The target is a DUF4326 domain-containing protein from Pseudomonadota, and the sequence used here may be a single domain of it.

Target sequence: MTPKRIQLRRARGWRMPENTVKVDRSTPWGNPFITGKHGTRAECVELYRGLMAGFICLTTFNADKQKAAREHVIHHIDELRGKNLACWCPPDAPCHADVLLEIANREETP

The binder is a nanobody (VHH), with this starting sequence: EVQLVESGGGLVQPGGSLRLSCAASGFTISDNDMSWVRQAPGKGLEWIGRIFKSGIVMYNPSLKSLVTISRDNSKNTLYLQMNSLRAEDTATYYCAKVRGGYYDYYTGRWGADYWGQGTTVTVSS

Here is the predicted structure of the unmutated complex.
């Protein structure tokens, strides 16, 4: 089964599916770029992609948060391989979880 | 025909400043992500930073706040401002038209469609 993004819910009785890792802002996997503060949702995901490529946005605060977020991914990304990733973002909106899915699940050549 | 032509290189004393230009033709720079890259003698490529279509800029953290990337869309030209230059900044500087798509985190590669010839900066010490 292809790993996918799953939307977190607050509904009573809802629970996280098996084989799913939470990657929202309450975890080290969170996007340090905040929608509405550092740009639109799409722009913040683009910034996250640049951060994972080794770049840093000097016009935002929290250069240390940018570095910490990237270092967490470098050291732990294998933990996400084959896992669904859960975040609060609407299913049809851009989300940093999509970037993490791409990095964690790069197609392996047999 | 797509062309990227860098200029503004030369000899500069340590502590000096230099502004490099990259004149683009055959495409509109504001419709593309653009980047500056450098290569010191005998070294590999080092990405300096990227200016996104939106105008947001991200930088290689190793180069600190002493570089600034900007563009002038009316002149279809990309700029790299460098301040407080050191001998280690001696390199050939290239601009690149970034190909869209996923950056390969493991290989450190970004796809680039086109590169300029480069302009050489020498910081004497």
């Amino acid at each position: 089964m292809t790993p996918k993004r799953i939307q977190l819910r607050r509904a009573r009785g809802w629970r996280m599916p098996e084989n799913t890792v939470k990657v929202d802002r309450s975890t080290p996997w969170g996007n340090p770029f905040i929608t509405g503060k550092h740009g639109t949702r799409a722009e913040c995901v683009e910034l996250y992609r640049g951060l994972m490529a080794g770049f840093i946005c000097l016009t935002t605060f929290n250069a240390d948060k940018q570095k910490a977020a990237r270092e967490h991914v470098i050291h732990h990304i294998d933990e996400l391989r084959g896992k669904n990733l859960a975040c609060w973002c609407p299913p049809d909106a851009p989300c940093h979880a999509d970037v993490l899915l791409e990095i964690a699940n790069r197609e392996e050549t047999p | 025909e797509v062309q990227l032509v860098e200029s503004g290189g030369g000899l500069v004393q340590p502590g000096g400043s230099l502004r490099l230009s990259c004149a683009a033709s055959g495409f509109t720079i504001s419709d593309n992500d653009m980047s500056w890259v450098r290569q010191a003698p005998g070294k590999g490529l080092e990405w300096i930073g990227r200016i996104f279509k939106s105008g947001i800029v991200m930088y290689n953290p190793s180069l600190k706040s002493l570089v600034t990337i900007s563009r002038d869309n009316s002149k279809n030209t990309l700029y790299l401002q460098m301040n407080s230059l050191r001998a280690e900044d001696t390199a050939t500087y290239y601009c690149a038209k970034v190909r869209g798509g996923y950056y390969d985190y493991y290989t450190g590669r970004w796809g680039a469609d086109y590169w300029g010839q480069g302009t050489t900066v020498t910081v004497s010490s």

The site on the target combines helical residues, including E43, E46, L47, G50, L51, M52 and I103, with loop residues such as F55 to T59 and R106. Numbering runs sequentially along each chain and follows no antibody scheme.

All structures and outcomes here come from computation, and none from experiment. Each variant is made from the running best and compared with it. At first that is the starting design, which has no reliably predicted position on the target.

Problem: What is the effect of S54->T in the binder's CDR2 together with D104->G in CDR3?

Solution: The variant is inferior by the score. It adds a methyl group to one loop and removes an acidic side chain from another. Neither design can be placed reliably on the target, so contacts offer no explanation.

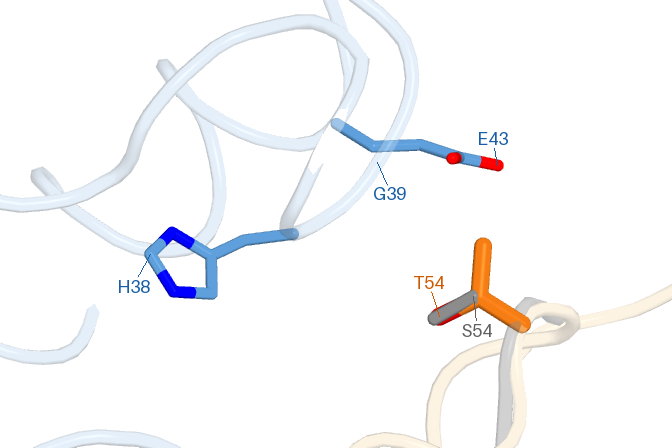
Binder S54->T near target H38, G39 and E43, with the binders overlaid, the old side chain gray, the new one orange and target residues blue. These views use one predicted model apiece and draw its polar contacts as dashes; the text follows the consensus of the predictions, so the two can differ.

Problem: How does the binder fare with R50->I and I56->R, both in CDR2?

Solution: The pair is predicted to be damaging. A positive charge and a branched hydrophobic side chain trade places, but the binding arrangement stays uncertain and the cause is unknown.

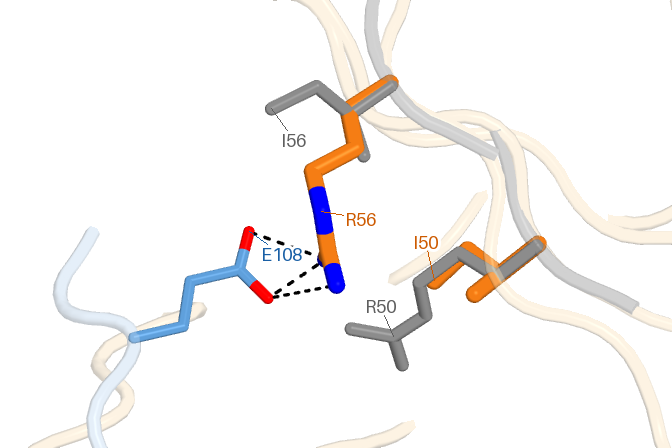
Overlaid binders showing I56->R and R50->I, with target E108.

Problem: What follows from Y59->R in CDR2 and Y106->F in CDR3?

Solution: By the score, this variant is inferior to the start. One tyrosine gives way to a flexible cation and the other loses its hydroxyl. With no dependable model of either complex, the loss cannot be traced to a contact.

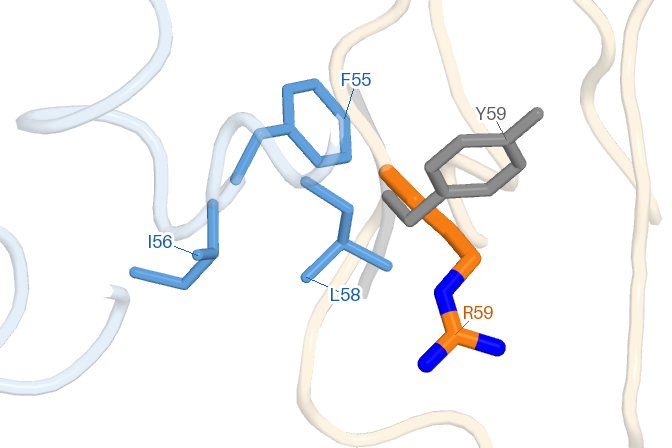
Binder Y59->R beside target F55, I56 and L58.

Problem: What happens when D33->Y in CDR1 is combined with F52->R in CDR2?

Solution: The combination is predicted to be damaging, and the start remains the running best. CDR1 gains an aromatic ring while CDR2 loses one, and the binder's placement is still unresolved.

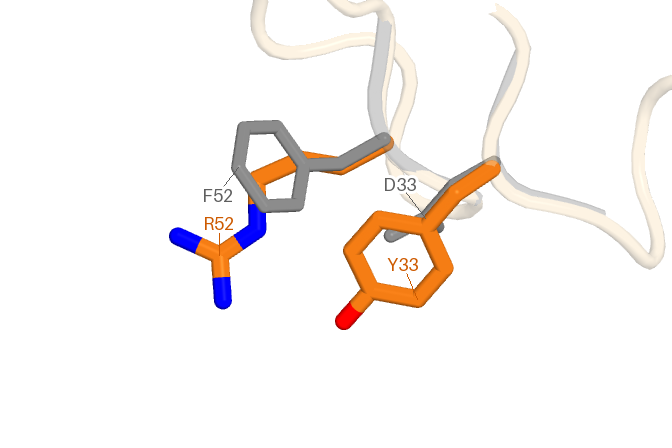
Overlaid binders showing F52->R and D33->Y, with no target residue close enough to draw.

Problem: What does D33->Y in CDR1 do alone?

Solution: It is superior by the score and is carried forward. The binder now takes a definite position, with Y33 resting against target E46. A likely reason is that aspartate is repelled by this acidic helix, whereas tyrosine offers a neutral ring to lie along the glutamate. The previous variant differs from this one only by F52->R, so that mutation is predicted to be damaging when Y33 is present.

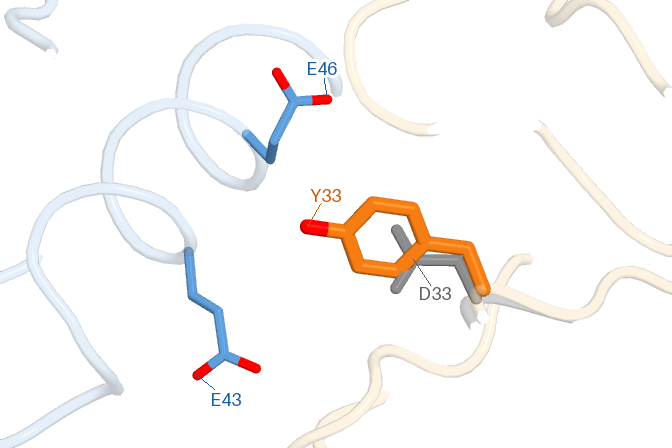
Overlaid binders showing D33->Y near target E43 and E46.

Problem: How does S54->K in CDR2 compare with the running best?

Solution: The score rates it inferior. Binder S54 makes a backbone hydrogen bond to target E43, and with lysine the complex is no longer predicted reliably. Although a positive charge might seem to suit a nearby glutamate, this position may prefer a small side chain.

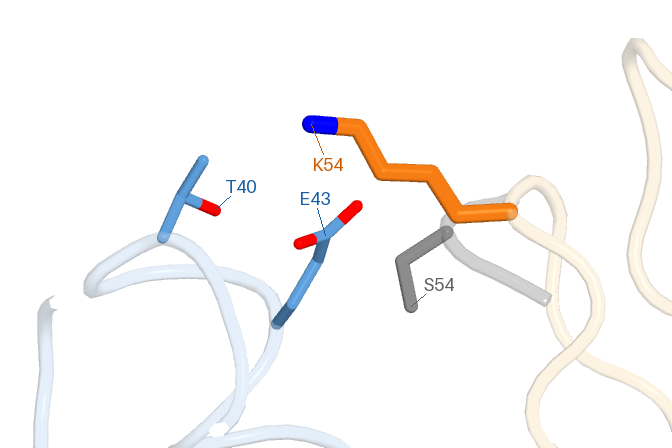
Binder S54->K beside target T40 and E43.

Problem: What is the result of K53->R in CDR2 with Y105->T in CDR3?

Solution: These mutations are predicted to be damaging. Binder K53 only grazes target E43, while binder Y105 lies against target I103 and R106 and makes a backbone hydrogen bond to the latter. The variant's placement is uncertain. Threonine probably cannot cover the surface that the ring does, though the two effects are not separated.

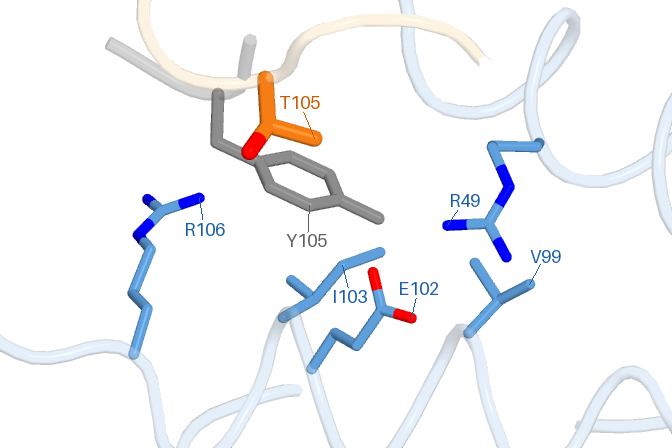
Binder Y105->T among target R49, V99, E102, I103 and R106.

Problem: What does W110->L in CDR3 do?

Solution: The variant is far inferior by the score. Binder W110 covers target G50, A53 and F55, and with leucine no clear binding arrangement emerges. Glycine and alanine leave a shallow surface on the helix, which a broad indole ring probably fills better than leucine can.

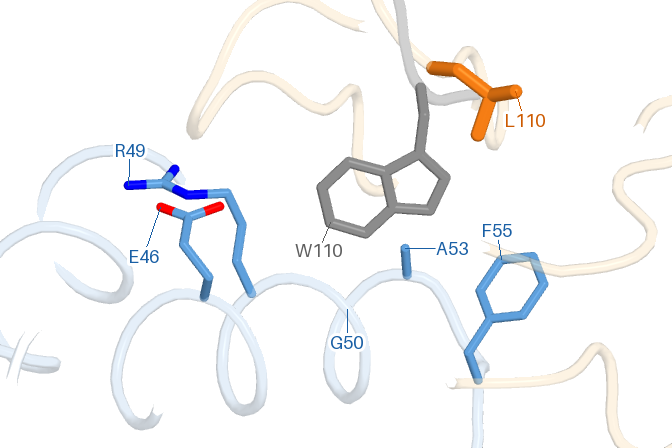
Binder W110->L facing target E46, R49, G50, A53 and F55.

Problem: How does the binder respond to M58->Y in CDR2?

Solution: This mutation is predicted to be severely damaging. Binder M58 nestles among target F33, L47, G50, L51, F55, I56 and C57, whereas the tyrosine variant cannot be positioned with confidence. This largely hydrophobic pocket seems to suit a slender, flexible chain better than a rigid ring with a polar tip.

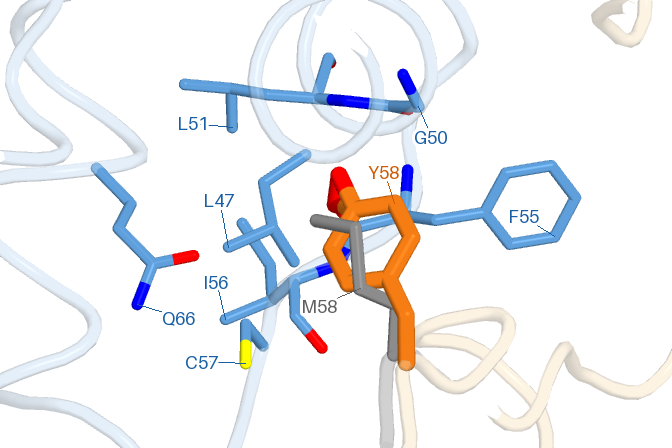
Binder M58->Y among target L47, G50, L51, F55, I56, C57 and Q66.

Problem: What comes of pairing M58->D in CDR2 with W110->Y in CDR3?

Solution: By the score, the pair is far inferior. Both original residues contact target G50 and F55, and without them the modelled interface becomes unreliable. Burying aspartate in a nonpolar pocket should be costly, and tyrosine offers less surface than tryptophan, so either change could contribute.

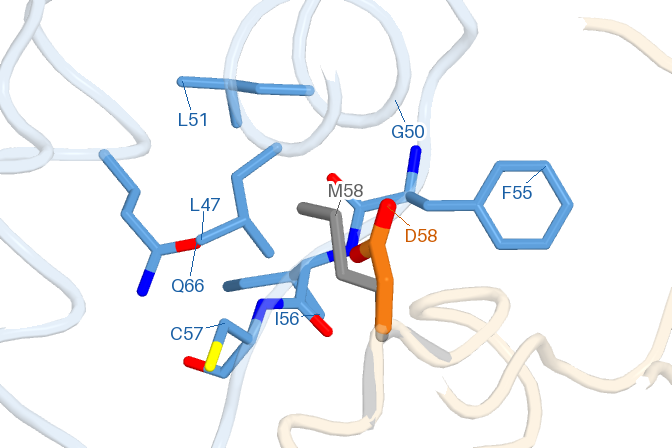
Binder M58->D laid onto the earlier pose, near target L47, L51, F55, I56 and C57.

Problem: What is the effect of G108->R in CDR3?

Solution: It is predicted to be tolerated, scoring about level, and the running best keeps glycine. Neither residue holds a lasting contact with the target, which may explain why so large a side chain is accommodated. Elsewhere, binder Y106 loses a hydrogen bond to the backbone of target E107 at no evident cost.

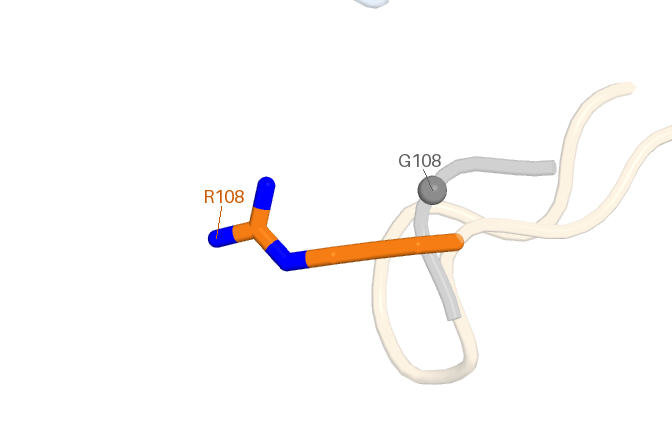
Binder G108->R, with no target residue near enough to appear.

Problem: How do M58->V in CDR2 and G108->L in CDR3 fare together?

Solution: They are predicted to be strongly damaging. The variant has no trustworthy placement on the target. Since binder G108 has no stable contact to lose and accepts arginine, suspicion falls on valine, which may be too short for the pocket that M58 fills. Neither mutation is tested alone, however.

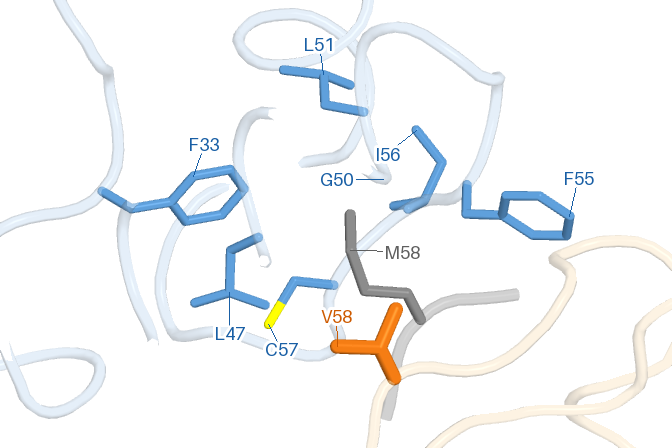
Binder M58->V among target F33, L47, G50, L51, F55, I56 and C57.

Problem: What happens with K53->P in CDR2 and Y103->E in CDR3?

Solution: The variant is superior by the score, and both mutations join the running best. Binder K53 brushes target E43, while P53 makes no consistent contact in this model. Binder Y103 lies against target R49 and A53, while E103 only just reaches target E102. Meanwhile binder Y105 gains contact with target R49, and binder Y106 loses its hydrogen bond to the backbone of target E107.

These contacts do not readily explain the gain. Proline may steady CDR2, but neither mutation can be credited separately.

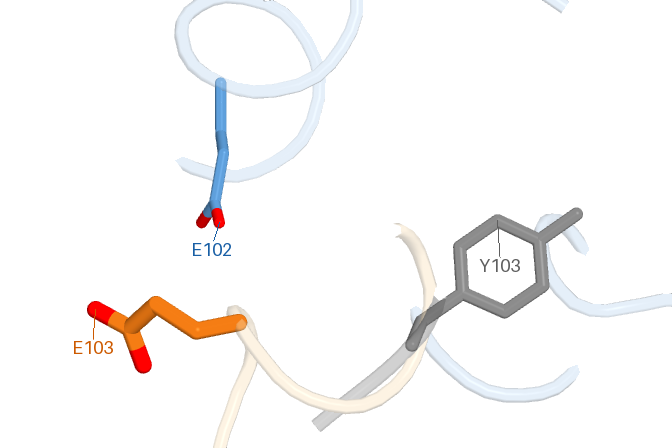
Overlaid binders showing Y103->E near target E102.

Problem: What follows from I56->P in CDR2 with G100->P in CDR3?

Solution: The pair is predicted to be highly advantageous, and both are carried forward. Binder position 56 stays in light contact, with target E43, L47 and C57 before and H38, L47, C57 and T59 after. Binder P100 sits against target E46, where glycine has no lasting contact, and binder V57 gains a backbone hydrogen bond to target T59. Proline restricts the backbone, so the two together may hold the loops in shapes that fit the site.

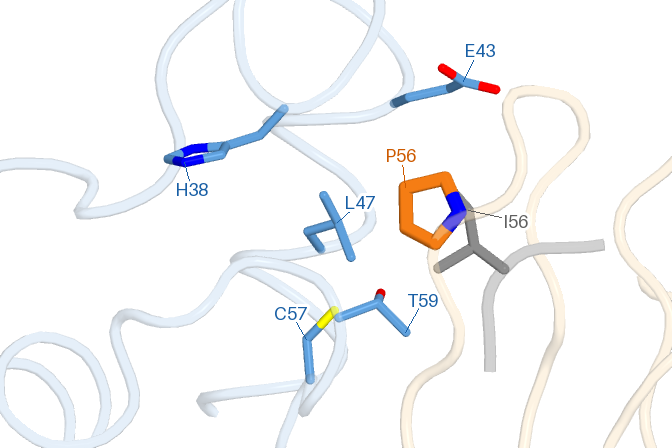
Binder I56->P near target H38, E43, L47, C57 and T59.

Problem: What is the result of P53->K in CDR2 with Y106->P in CDR3?

Solution: The score places this variant far below the running best. There, binder P53 now rests on target E43, a contact that lysine does not keep. Binder Y106 hydrogen bonds to the backbone of target I103 and leans on target R106, whereas proline merely skims target M52, R70 and R106.

Binder P61 gains contact with target I56, but binder F52, V57 and P100 lose their respective interactions with target E43, T59 and E46. Such scattered losses suggest that the whole binder shifts, and either mutation could be responsible.

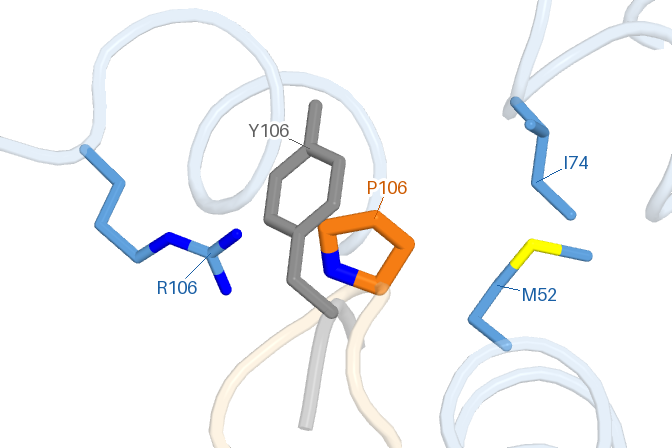
Overlaid binders showing Y106->P near target M52, I74 and R106.

Problem: What does M58->F in CDR2 do?

Solution: It is predicted to be very damaging. Methionine fits among target L47, G50, L51, F55, I56 and C57, and phenylalanine leaves the binder's position in doubt. Since phenylalanine lacks tyrosine's hydroxyl, polarity alone cannot explain the losses at this position. The results with both rings, aspartate and valine all fit a pocket that prefers a long, unbranched, nonpolar chain.

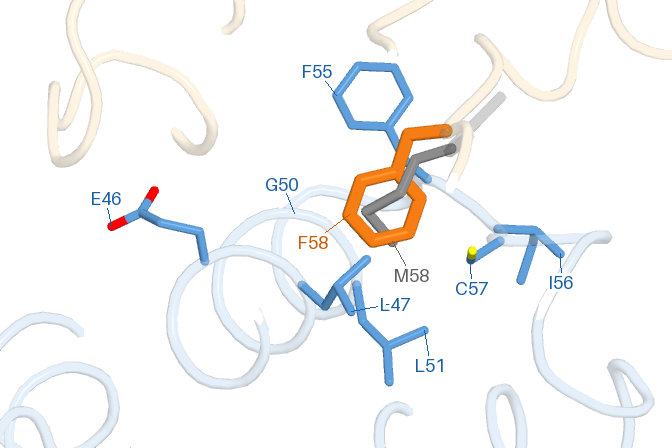
Binder M58->F among target E46, L47, G50, L51, F55, I56 and C57.

Problem: How does P100->N in CDR3 compare with the running best?

Solution: Asparagine is inferior by the score, so proline stays. The contact with target E46 disappears, as does the backbone hydrogen bond from binder V57 to target T59. Because that bond belongs to another loop, P100 may help seat the binder as a whole in addition to making its own contact.

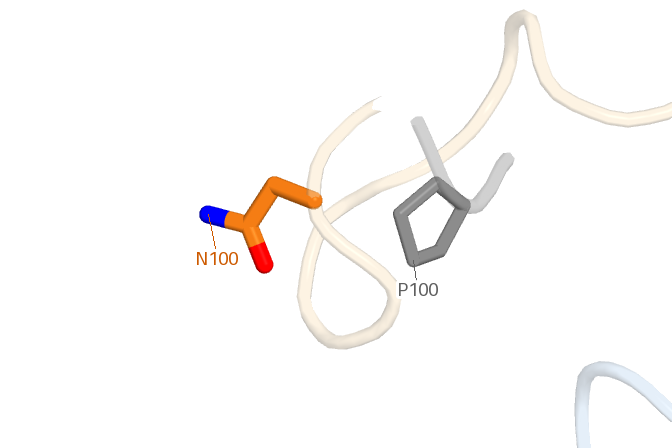
Overlaid binders showing P100->N, with no target residue close enough to draw.

The overall best design carries D33->Y, K53->P, I56->P, G100->P and Y103->E. It is far superior to the start by the score, and its interface is predicted with confidence.

Final sequence: EVQLVESGGGLVQPGGSLRLSCAASGFTISDNYMSWVRQAPGKGLEWIGRIFPSGPVMYNPSLKSLVTISRDNSKNTLYLQMNSLRAEDTATYYCAKVRPGYEDYYTGRWGADYWGQGTTVTVSS

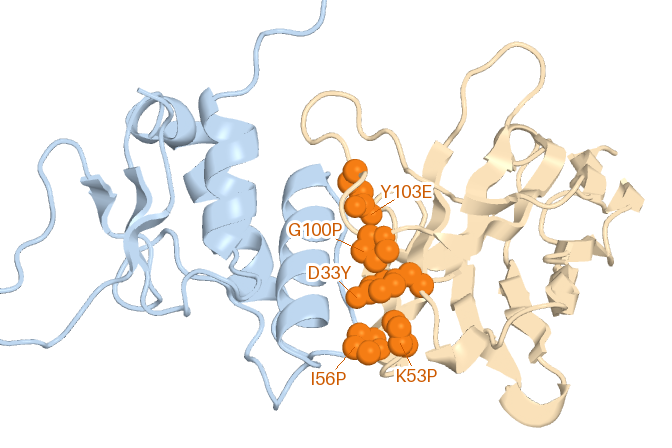
The final complex, with the target pale blue, the binder pale orange and side chains that differ from the start as orange spheres.

The predictions favor a binder that closely matches the target's hydrophobic patch around L47, G50, L51 and F55. Methionine at binder position 58 is the clearest preference, and tryptophan at 110 is strongly favored over leucine where tested. Binder framework residues W47, N60, P61 and K64 extend the interface along the adjoining target loop, while binder V57 and Y59 make backbone hydrogen bonds to target T59 and I56.

Against the target's acidic E43 and E46, the predictions favor neutral rings and small hydrogen-bonding residues: binder Y33 and F52, prolines at 53 and 100, and S54 and G101. Around target I103 and R106, they favor tyrosines at binder 105 and 106, with binder D104 forming a salt bridge to that arginine, although these three positions are changed only in paired variants.

The changes to avoid, by these predictions, are an aromatic ring at binder 58 and probably a short or charged residue there, a smaller side chain at 110, aspartate at 33 and asparagine at 100. Arginine at binder 52 and lysine at 54 are also disfavored, so on this acidic helix, fit appears to count for more than opposite charge.